Designing a nanobody against a bacterial RelE-family toxin

The target is a bacterial toxin of the RelE family: MRIKWLRQALLDLDEVESYIARDNPVAAIGVVTKIVKMVSVLEKQPGLGRPGRVPGSKELVIPDTPFIVPYRVKDGLVQVLRVYHTSRRWPDNI

The starting nanobody, numbered sequentially along its chain: QVQLQESGGGLVQAGGSLRLSCAASGSISNIRLMGWYRQAPGKQRELLASIYGEVVIDYADSVKDRFTISRDNAKNTVYLQINSLKPEDTAVYYCNSARGLSGDAFTEYWGQGTQVTVSS

Structure prediction before any mutation:
């Protein structure tokens, strides 16, 4: 099943890198790389995430990081919706 | 603050290849997320490929096996290798860069585009 990153999810990745790079630029690239690699697993295992806050959505928990990746399966695609820090509030209608 | 310049477009016969380039200038710290889009006449703009730093993120299904996005380590230049070209690939190809900001805000930069025309 193909993965499609929505634009806001790409922008969230950039914010994650910037957040971490302030204190540790090497770690920032490592975390972004880990997120992208973990999301790529959804191509063959779209059901891997836990049930999401919004009905019909799922969440991929990124190990050893405070980040989660909300996604959904729609139109035969895994749509990556956002990349969130676990302490942030989510909008109700992502 | 970030300027994007595409190059490498042109007229090519079906089955041919081109290498598109996007040179970014300005603040290097603002130039991590980059992507290639295209827009054919009468169609919506289509995301083709995205790269973050040197990490390839995604390809559109329509181009996955024919197009390759890459980045030069020494430069803020992103490439799109486009192979096995078809008349359907005729479009203006755009380079994009974007920066995520707090509160779901963003800054976005577009190049002026480079024309790719594929003849039979």
């Amino acid at each position: 099943m193909r993965i499609k990153w929505l634009r806001q999810a790409l922008l969230d990745l950039d914010e994650v890198e910037s957040y971490i790079a302030r204190d540790n630029p090497v770690a920032a690239i490592g975390v972004v790389t880990k997120i992208v690699k973990m999301v790529s697993v959804l191509e063959k295992q779209p059901g891997l995430g836990r049930p999401g806050r919004v009905p019909g959505s799922k969440e991929l928990v990124i190990p050893d990081t405070p980040f989660i990746v909300p996604y959904r399966v729609k139109d035969g695609l895994v749509q990556v919706l956002r990349v969130y820090h676990t302490s942030r509030r989510w909008p109700d209608n992502i | 603050q970030v300027q994007l310049q595409e190059s490498g477009g042109g007229l090519v016969q079906a089955g041919g290849s081109l290498r598109l380039s996007c040179a970014a200038s300005g603040s290097i710290s603002n130039i991590r997320l980059m992507g290639w889009y295209r827009q054919a006449p009468g169609k919506q703009r289509e995301l083709l490929a995205s790269i973050y730093g040197e990490v390839v993120i995604d390809y559109a299904d329509s181009v996955k096996d024919r197009f390759t996005i890459s980045r030069d380590n020494a430069k803020n230049t992103v490439y799109l290798q486009i192979n096995s070209l078809k008349p359907e690939d005729t479009a203006v190809y755009y380079c994009n860069s974007a920066r995520g900001l707090s509160g779901d805000a963003f800054t976005e930069y577009w190049g002026q585009g480079t024309q790719v025309t594929v003849s039979s």

Nothing here is measured: every structure and every effect on binding comes from a computational prediction.

1. The starting nanobody is the first template, the design a candidate is compared with. If R99L, in the binder's CDR3, were the only difference, would predicted binding remain the same? Result: No, it would decrease sharply. R99 only grazes the target's L11 and D14, yet with leucine the model cannot settle on a bound arrangement. The replacement removes a positive charge beside an acidic residue, which may matter, but such slight contacts do not explain so large a loss. The template keeps R99.

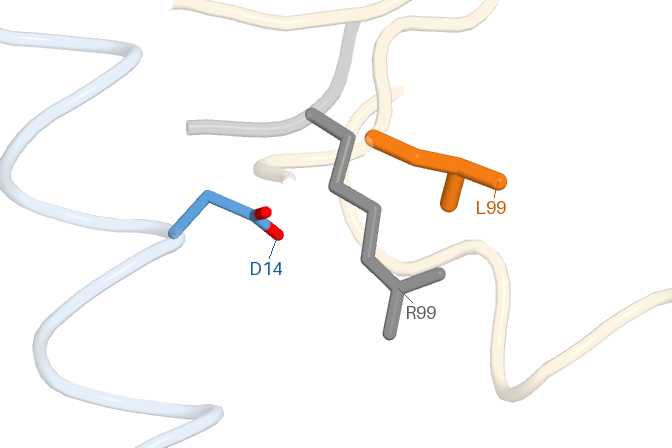
R99L beside the target's D14, with the old side chain in gray, the new one in orange and target residues in blue. In every panel, a dashed line is a polar contact in that particular model; a bond that most other predictions lack is treated as absent in the text.

2. Is the CDR3 replacement T107I predicted to give a stronger binder, a weaker binder, or no change? Result: A stronger binder. Neither threonine nor isoleucine makes lasting contact with the target here. Elsewhere, the binder's D58, Y59 and D61 actually lose interactions with the target's W5 and R2, so the contacts do not account for the gain. The greasier side chain might help the loop hold its shape, though that is a guess. T107I joins the template.

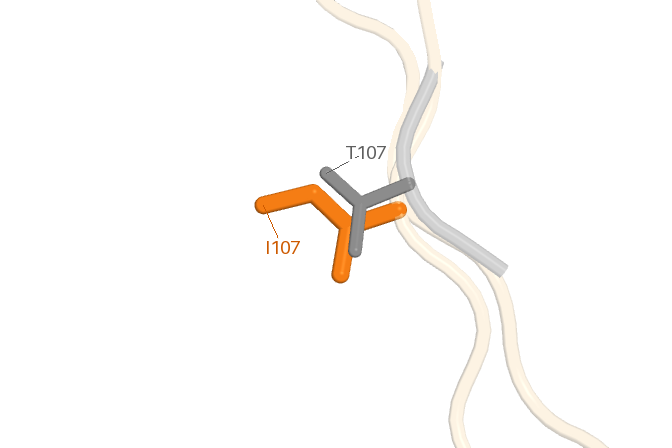
T107I, with no target residue near enough to be drawn.

3. What would you expect Y52W, in CDR2, to do to the strength of binding, if anything? Result: Probably nothing, as the prediction is about level with the template's. Y52 rests against the target's L13, D14 and V32 and hydrogen bonds to E17. Tryptophan keeps the L13 and V32 contacts and hydrogen bonds to D14 instead, while the binder's R99 loses the salt bridge it makes to D14 in this template. The gains and losses may simply cancel. The template keeps Y52.

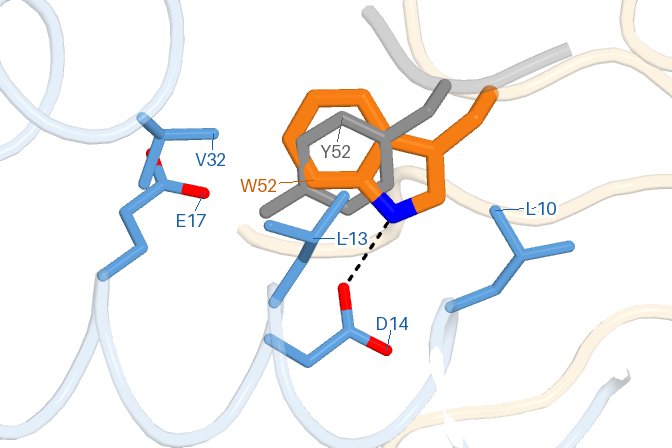
Y52W among the target's L10, L13, D14, E17 and V32.

4. Is it correct to say that a candidate with R99T, in CDR3, outperforms the template in predicted binding? Result: Incorrect; it underperforms by a wide margin. Threonine is short and uncharged, so it cannot reproduce the arginine's salt bridge to the target's D14, and no reliable complex emerges. Together with R99L, this suggests that a binder carrying Y52 depends on arginine at position 99. The template is unchanged.

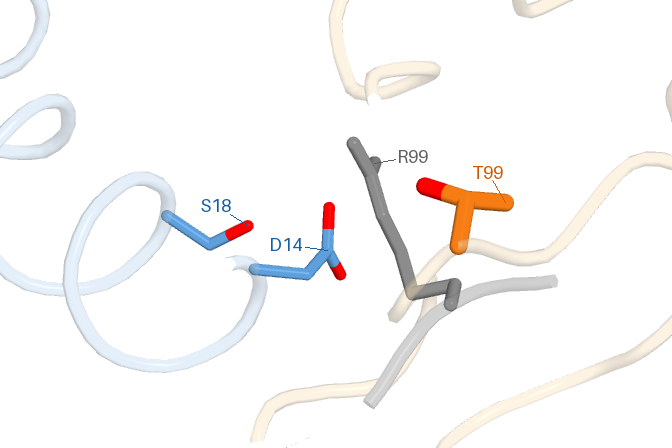
R99T overlaid on the template's pose, near the target's D14 and S18.

5. How does S102T, in CDR3, change predicted affinity for the target? Result: It probably lowers it. Serine and threonine both just brush the target's E15, so the contacts offer no explanation. Threonine keeps the hydroxyl but adds a methyl group close to the backbone, which could restrict the shapes this part of the loop can take. S102 stays.

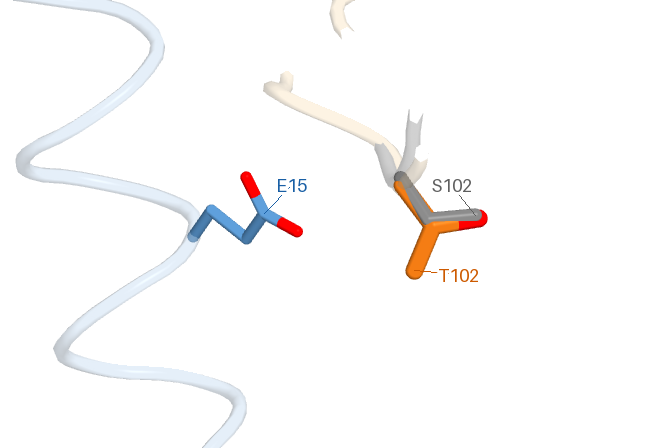
S102T next to the target's E15.

6. If S50L in CDR2 and L101T in CDR3 were the only differences from the template, would predicted binding remain the same? Result: No, it would fall a long way. In the template, S50 lies at the edge of the target's L10, and L101 has only glancing contact with E15. The candidate has no dependable placement on the toxin. A leucine might crowd the space by L10, or the loop might miss its own leucine, but the two effects cannot be separated. Neither replacement is kept.

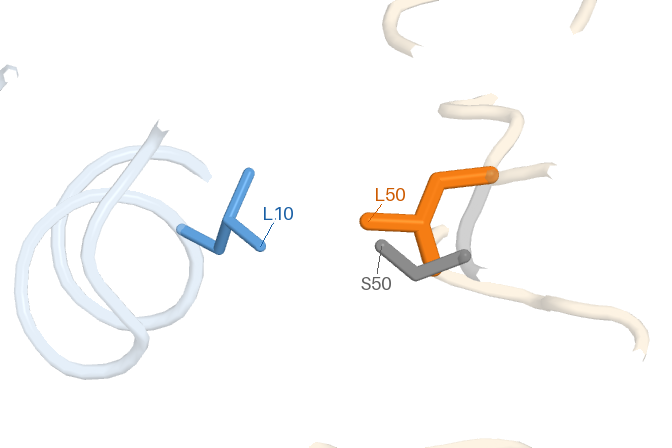
S50L beside the target's L10.

7. Where does the combination of Y52W in CDR2 and R99T in CDR3 belong: stronger predicted binder, weaker, or no change? Result: Stronger binder. W52 retains the tyrosine's contacts with the target's L13 and V32, and trades the hydrogen bond to E17 for one to D14. It also reaches L10, both lying against it and hydrogen bonding to its backbone. T99 gives up the salt bridge and only skims L11 and D14. Nearby, the binder's V56 takes over from I57 against the target's W5 and L10 and also meets V36, while the binder's R32 stops leaning on E17.

Alone, Y52W is neutral and R99T is very damaging, so the gain belongs to the pair. One reading is that tryptophan supplies a partner for D14, making arginine dispensable, while the smaller threonine lets the ring settle toward L10. Both replacements enter the template.

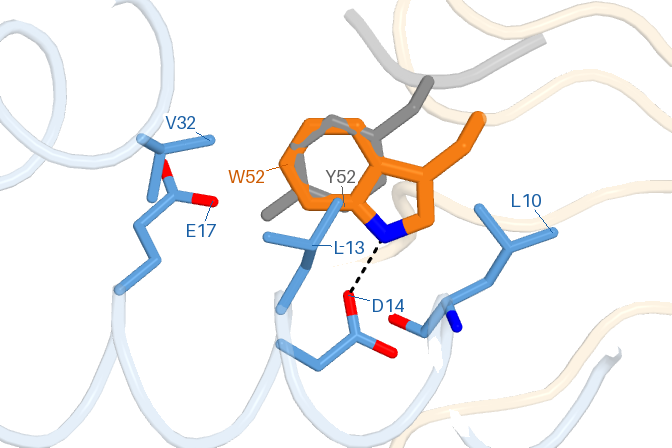
Y52W with the target's L10, L13, D14, E17 and V32.

8. What do you expect W52L, in CDR2, to do to binding strength? Result: Probably weaken it, according to the model. Leucine still touches the target's L13 and V32 and lies against D14 and E17, but it loses L10 and its side chain cannot hydrogen bond. The binder shifts: its V55 meets the target's V32 and its I57 meets W5 and V36, while its V56 leaves W5 and L10 and its L33 leaves L11. This partly greasy, partly acidic site seems to suit a broad ring with a polar group, which tyrosine and tryptophan both offer. W52 stays.

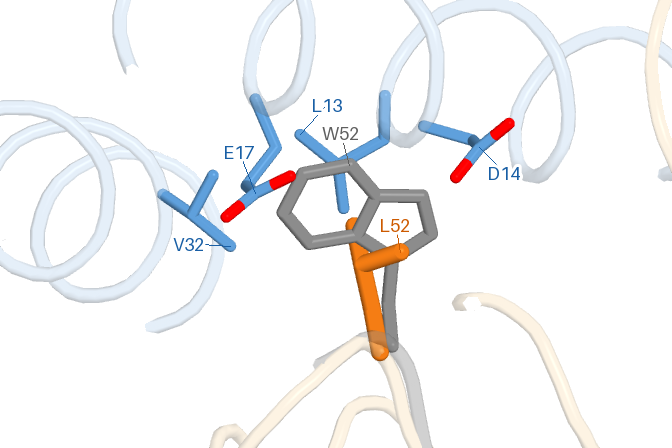
W52L by the target's L13, D14, E17 and V32, with the old binder overlaid on the new pose.

9. Would it be correct to say that E108F, in CDR3, beats the template in modelled binding? Result: Incorrect; it falls far short. E108 forms a salt bridge with the target's R7, and with phenylalanine in its place the model finds no convincing complex. An aromatic ring can sometimes stack against arginine, but here it appears to be no substitute for a negative charge. The template keeps E108.

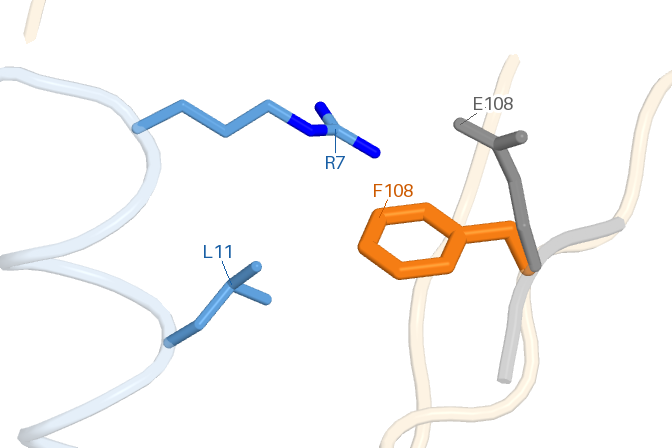
E108F overlaid on the template's pose, near the target's R7 and L11.

10. How do L33S in CDR1 and Y59R in CDR2 together change predicted affinity? Result: They probably lower it greatly. L33 nestles against the target's R7, L10 and L11, whereas Y59 only just reaches K4. With both replaced, the binder has no well-defined position. Serine would strip away a hydrophobic contact, and arginine would put a positive charge near the target's lysine. Either or both could be responsible, and neither is carried forward.

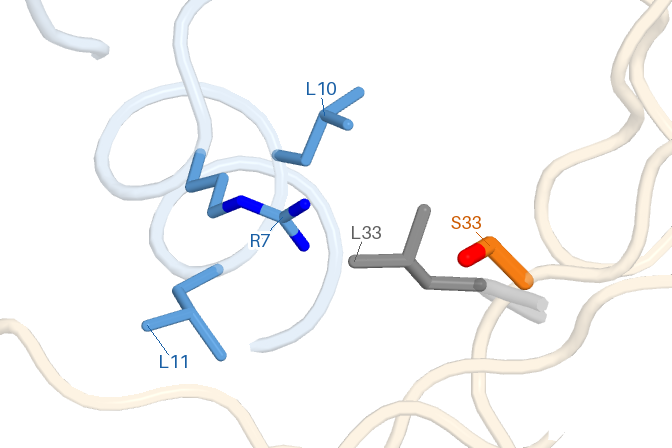
L33S facing the target's R7, L10 and L11.

11. With M34R in CDR1 and G103P in CDR3 as the only differences from the template, would predicted binding hold steady? Result: No, it would drop steeply. M34 has no consistent contact with the target and G103 merely skirts E15, yet the candidate yields no trustworthy complex. The cause may lie within the binder: this methionine usually points into a nanobody's core, where a charge is costly, and proline forbids many backbone shapes open to glycine. The pair does not reveal which matters more, and the template stands.

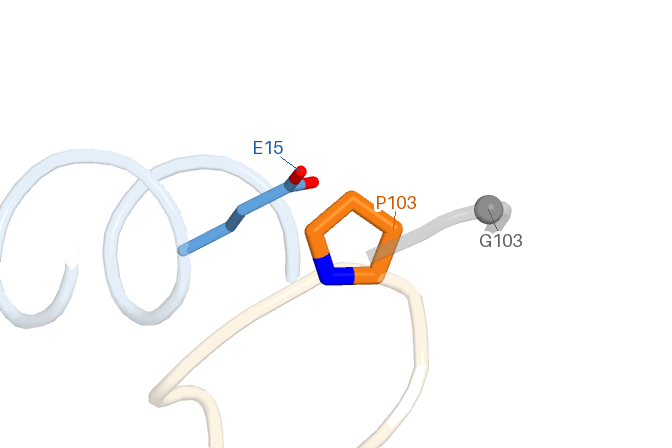
G103P overlaid on the template's pose, beside the target's E15.

12. Is L33F, in CDR1, predicted to make a stronger binder, a weaker one, or no difference? Result: A weaker binder. Phenylalanine touches the same target residues as leucine, namely R7, L10 and L11, so no lost partner explains the decline. The larger, flatter side chain may fit less comfortably against this face of the helix. L33 stays.

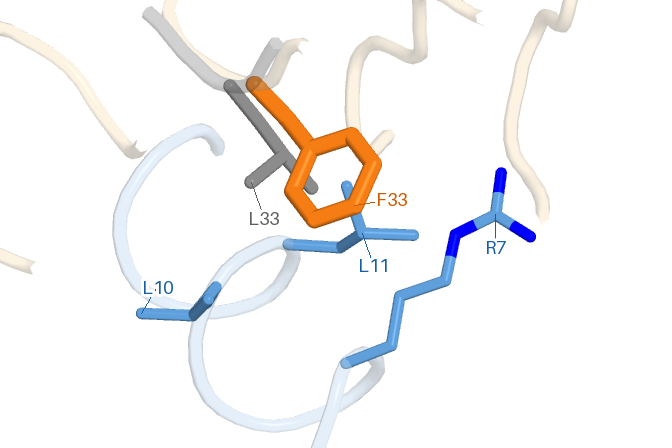
L33F against the target's R7, L10 and L11.

13. What effect, if any, would you expect V55I, in CDR2, to have on binding? Result: It is predicted to strengthen it. Valine hardly reaches the target's V36, while isoleucine, one carbon longer, sits against both V36 and I29. The binder's W52 now meets I29 too. Farther along, its D58 gains a salt bridge to the target's K4, and Y59 a backbone hydrogen bond to the same residue. The extra reach seems to fill a hydrophobic gap and help seat the rest of CDR2. V55I joins the template.

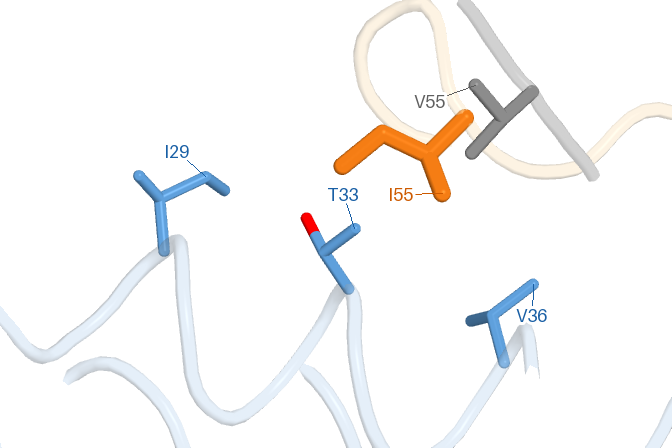
V55I alongside the target's I29, T33 and V36.

14. Is it correct that F106Y, in CDR3, outperforms the template in predicted binding? Result: Incorrect; the two are on par. Either ring lies against the target's L11, and tyrosine's hydroxyl finds no new partner on the toxin. The ring presumably does the work, with the added polar group tolerated. The template keeps F106.

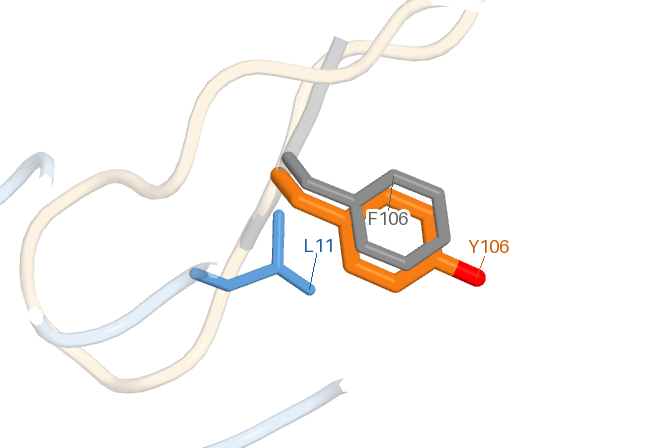
F106Y against the target's L11.

15. How does G100P, in CDR3, change predicted affinity? Result: It probably lowers it. G100 hydrogen bonds through its backbone to the target's D14. Proline, which has no backbone NH to donate, loses that bond and instead presses against D14 and E15. The binder's R32 and L33 gain contact with the target's D14 and R7 respectively, but its W52 and I55 both lose I29, and its S102 loses a backbone hydrogen bond to E15. The new packing apparently does not make up for these losses. G100 stays.

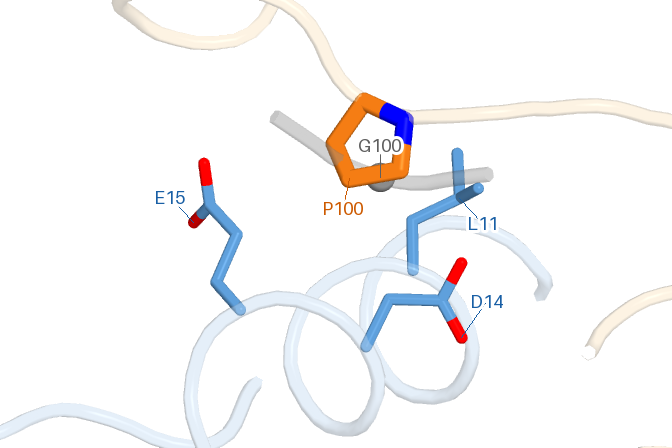
G100P near the target's L11, D14 and E15.

16. If L101D, in CDR3, were the only difference from the template, would predicted binding remain the same? Result: No, it would decrease markedly. L101 makes only marginal contact with the target's E15, but with aspartate the model cannot place the binder with any certainty. Repulsion from the acidic D14 and E15 is plausible. Candidate 6 also replaces this leucine and fares badly, with an uncharged threonine and a second change, so the leucine itself may matter too. L101 stays.

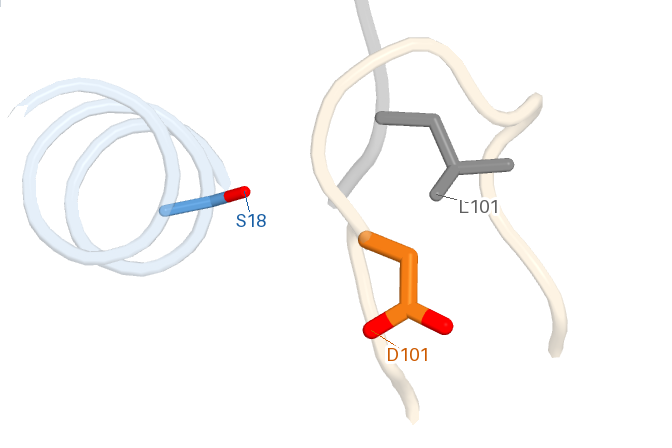
L101D overlaid on the template's pose, near the target's S18.

17. With I55 now in the template, does the CDR2 replacement W52L give a stronger predicted binder, a weaker one, or no change? Result: A much weaker binder. W52 spans the target's L10, L13, D14, I29 and V32, with hydrogen bonds to D14 and the L10 backbone. Leucine retains only the packing against L13 and D14. The binder's I55 picks up V32, but its D104 loses a salt bridge to the target's R88. The penalty is larger than in candidate 8, perhaps because the tryptophan now also covers I29. The template keeps W52.

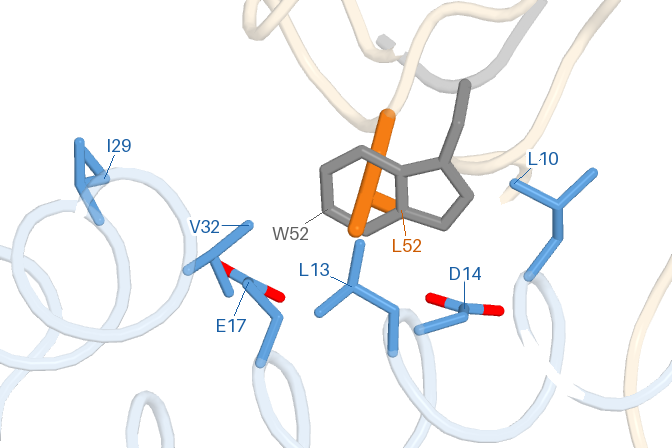
W52L among the target's L10, L13, D14, E17, I29 and V32.

The best design overall is candidate 13, which carries Y52W, V55I, R99T and T107I. It is predicted to bind far better than the starting nanobody, and its interface is modelled with confidence.

Its sequence: QVQLQESGGGLVQAGGSLRLSCAASGSISNIRLMGWYRQAPGKQRELLASIWGEIVIDYADSVKDRFTISRDNAKNTVYLQINSLKPEDTAVYYCNSATGLSGDAFIEYWGQGTQVTVSS

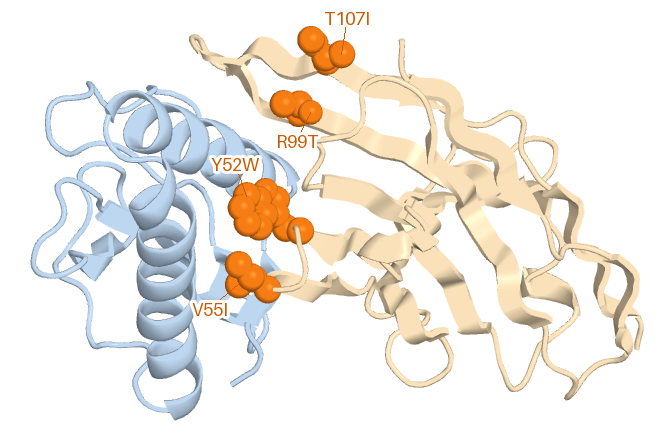
The whole final complex, with the target in pale blue, the binder in pale orange and the side chains that differ from the start as orange spheres.

What does this toxin want from a binder? The predictions favor well-fitted hydrophobic side chains over its helices. At binder position 52, that means a large ring that can also hydrogen bond, best of all tryptophan paired with T99, covering the target's L10, L13, I29 and V32 and bonding to D14. They favor isoleucine at 55 to reach I29 and V36, leucine at 33 against L10 and L11, and either phenylalanine or tyrosine at 106 over L11. The binder's V56, never varied, covers the target's W5, L10 and V36. Isoleucine at 107 is also favored, for reasons the contacts do not show.

Around that patch, the predictions favor complementary polar groups. The binder's E108 pairs with the target's R7, which also hydrogen bonds to the binder's Y37 and N96. Other modelled salt bridges, untested by replacement, join the binder's R32 to the target's E17, its D58 to K4, its D61 to R2, and its D104 to R82 and R88. In CDR3, G100 and S102 are worth keeping, with backbones that hydrogen bond to the target's D14 and E15.

The predictions disfavor leucine at 52, phenylalanine at 33 or 108, proline at 100, aspartate at 101 and threonine at 102. They also warn against removing R99 while tyrosine occupies position 52, so those two positions are best chosen together.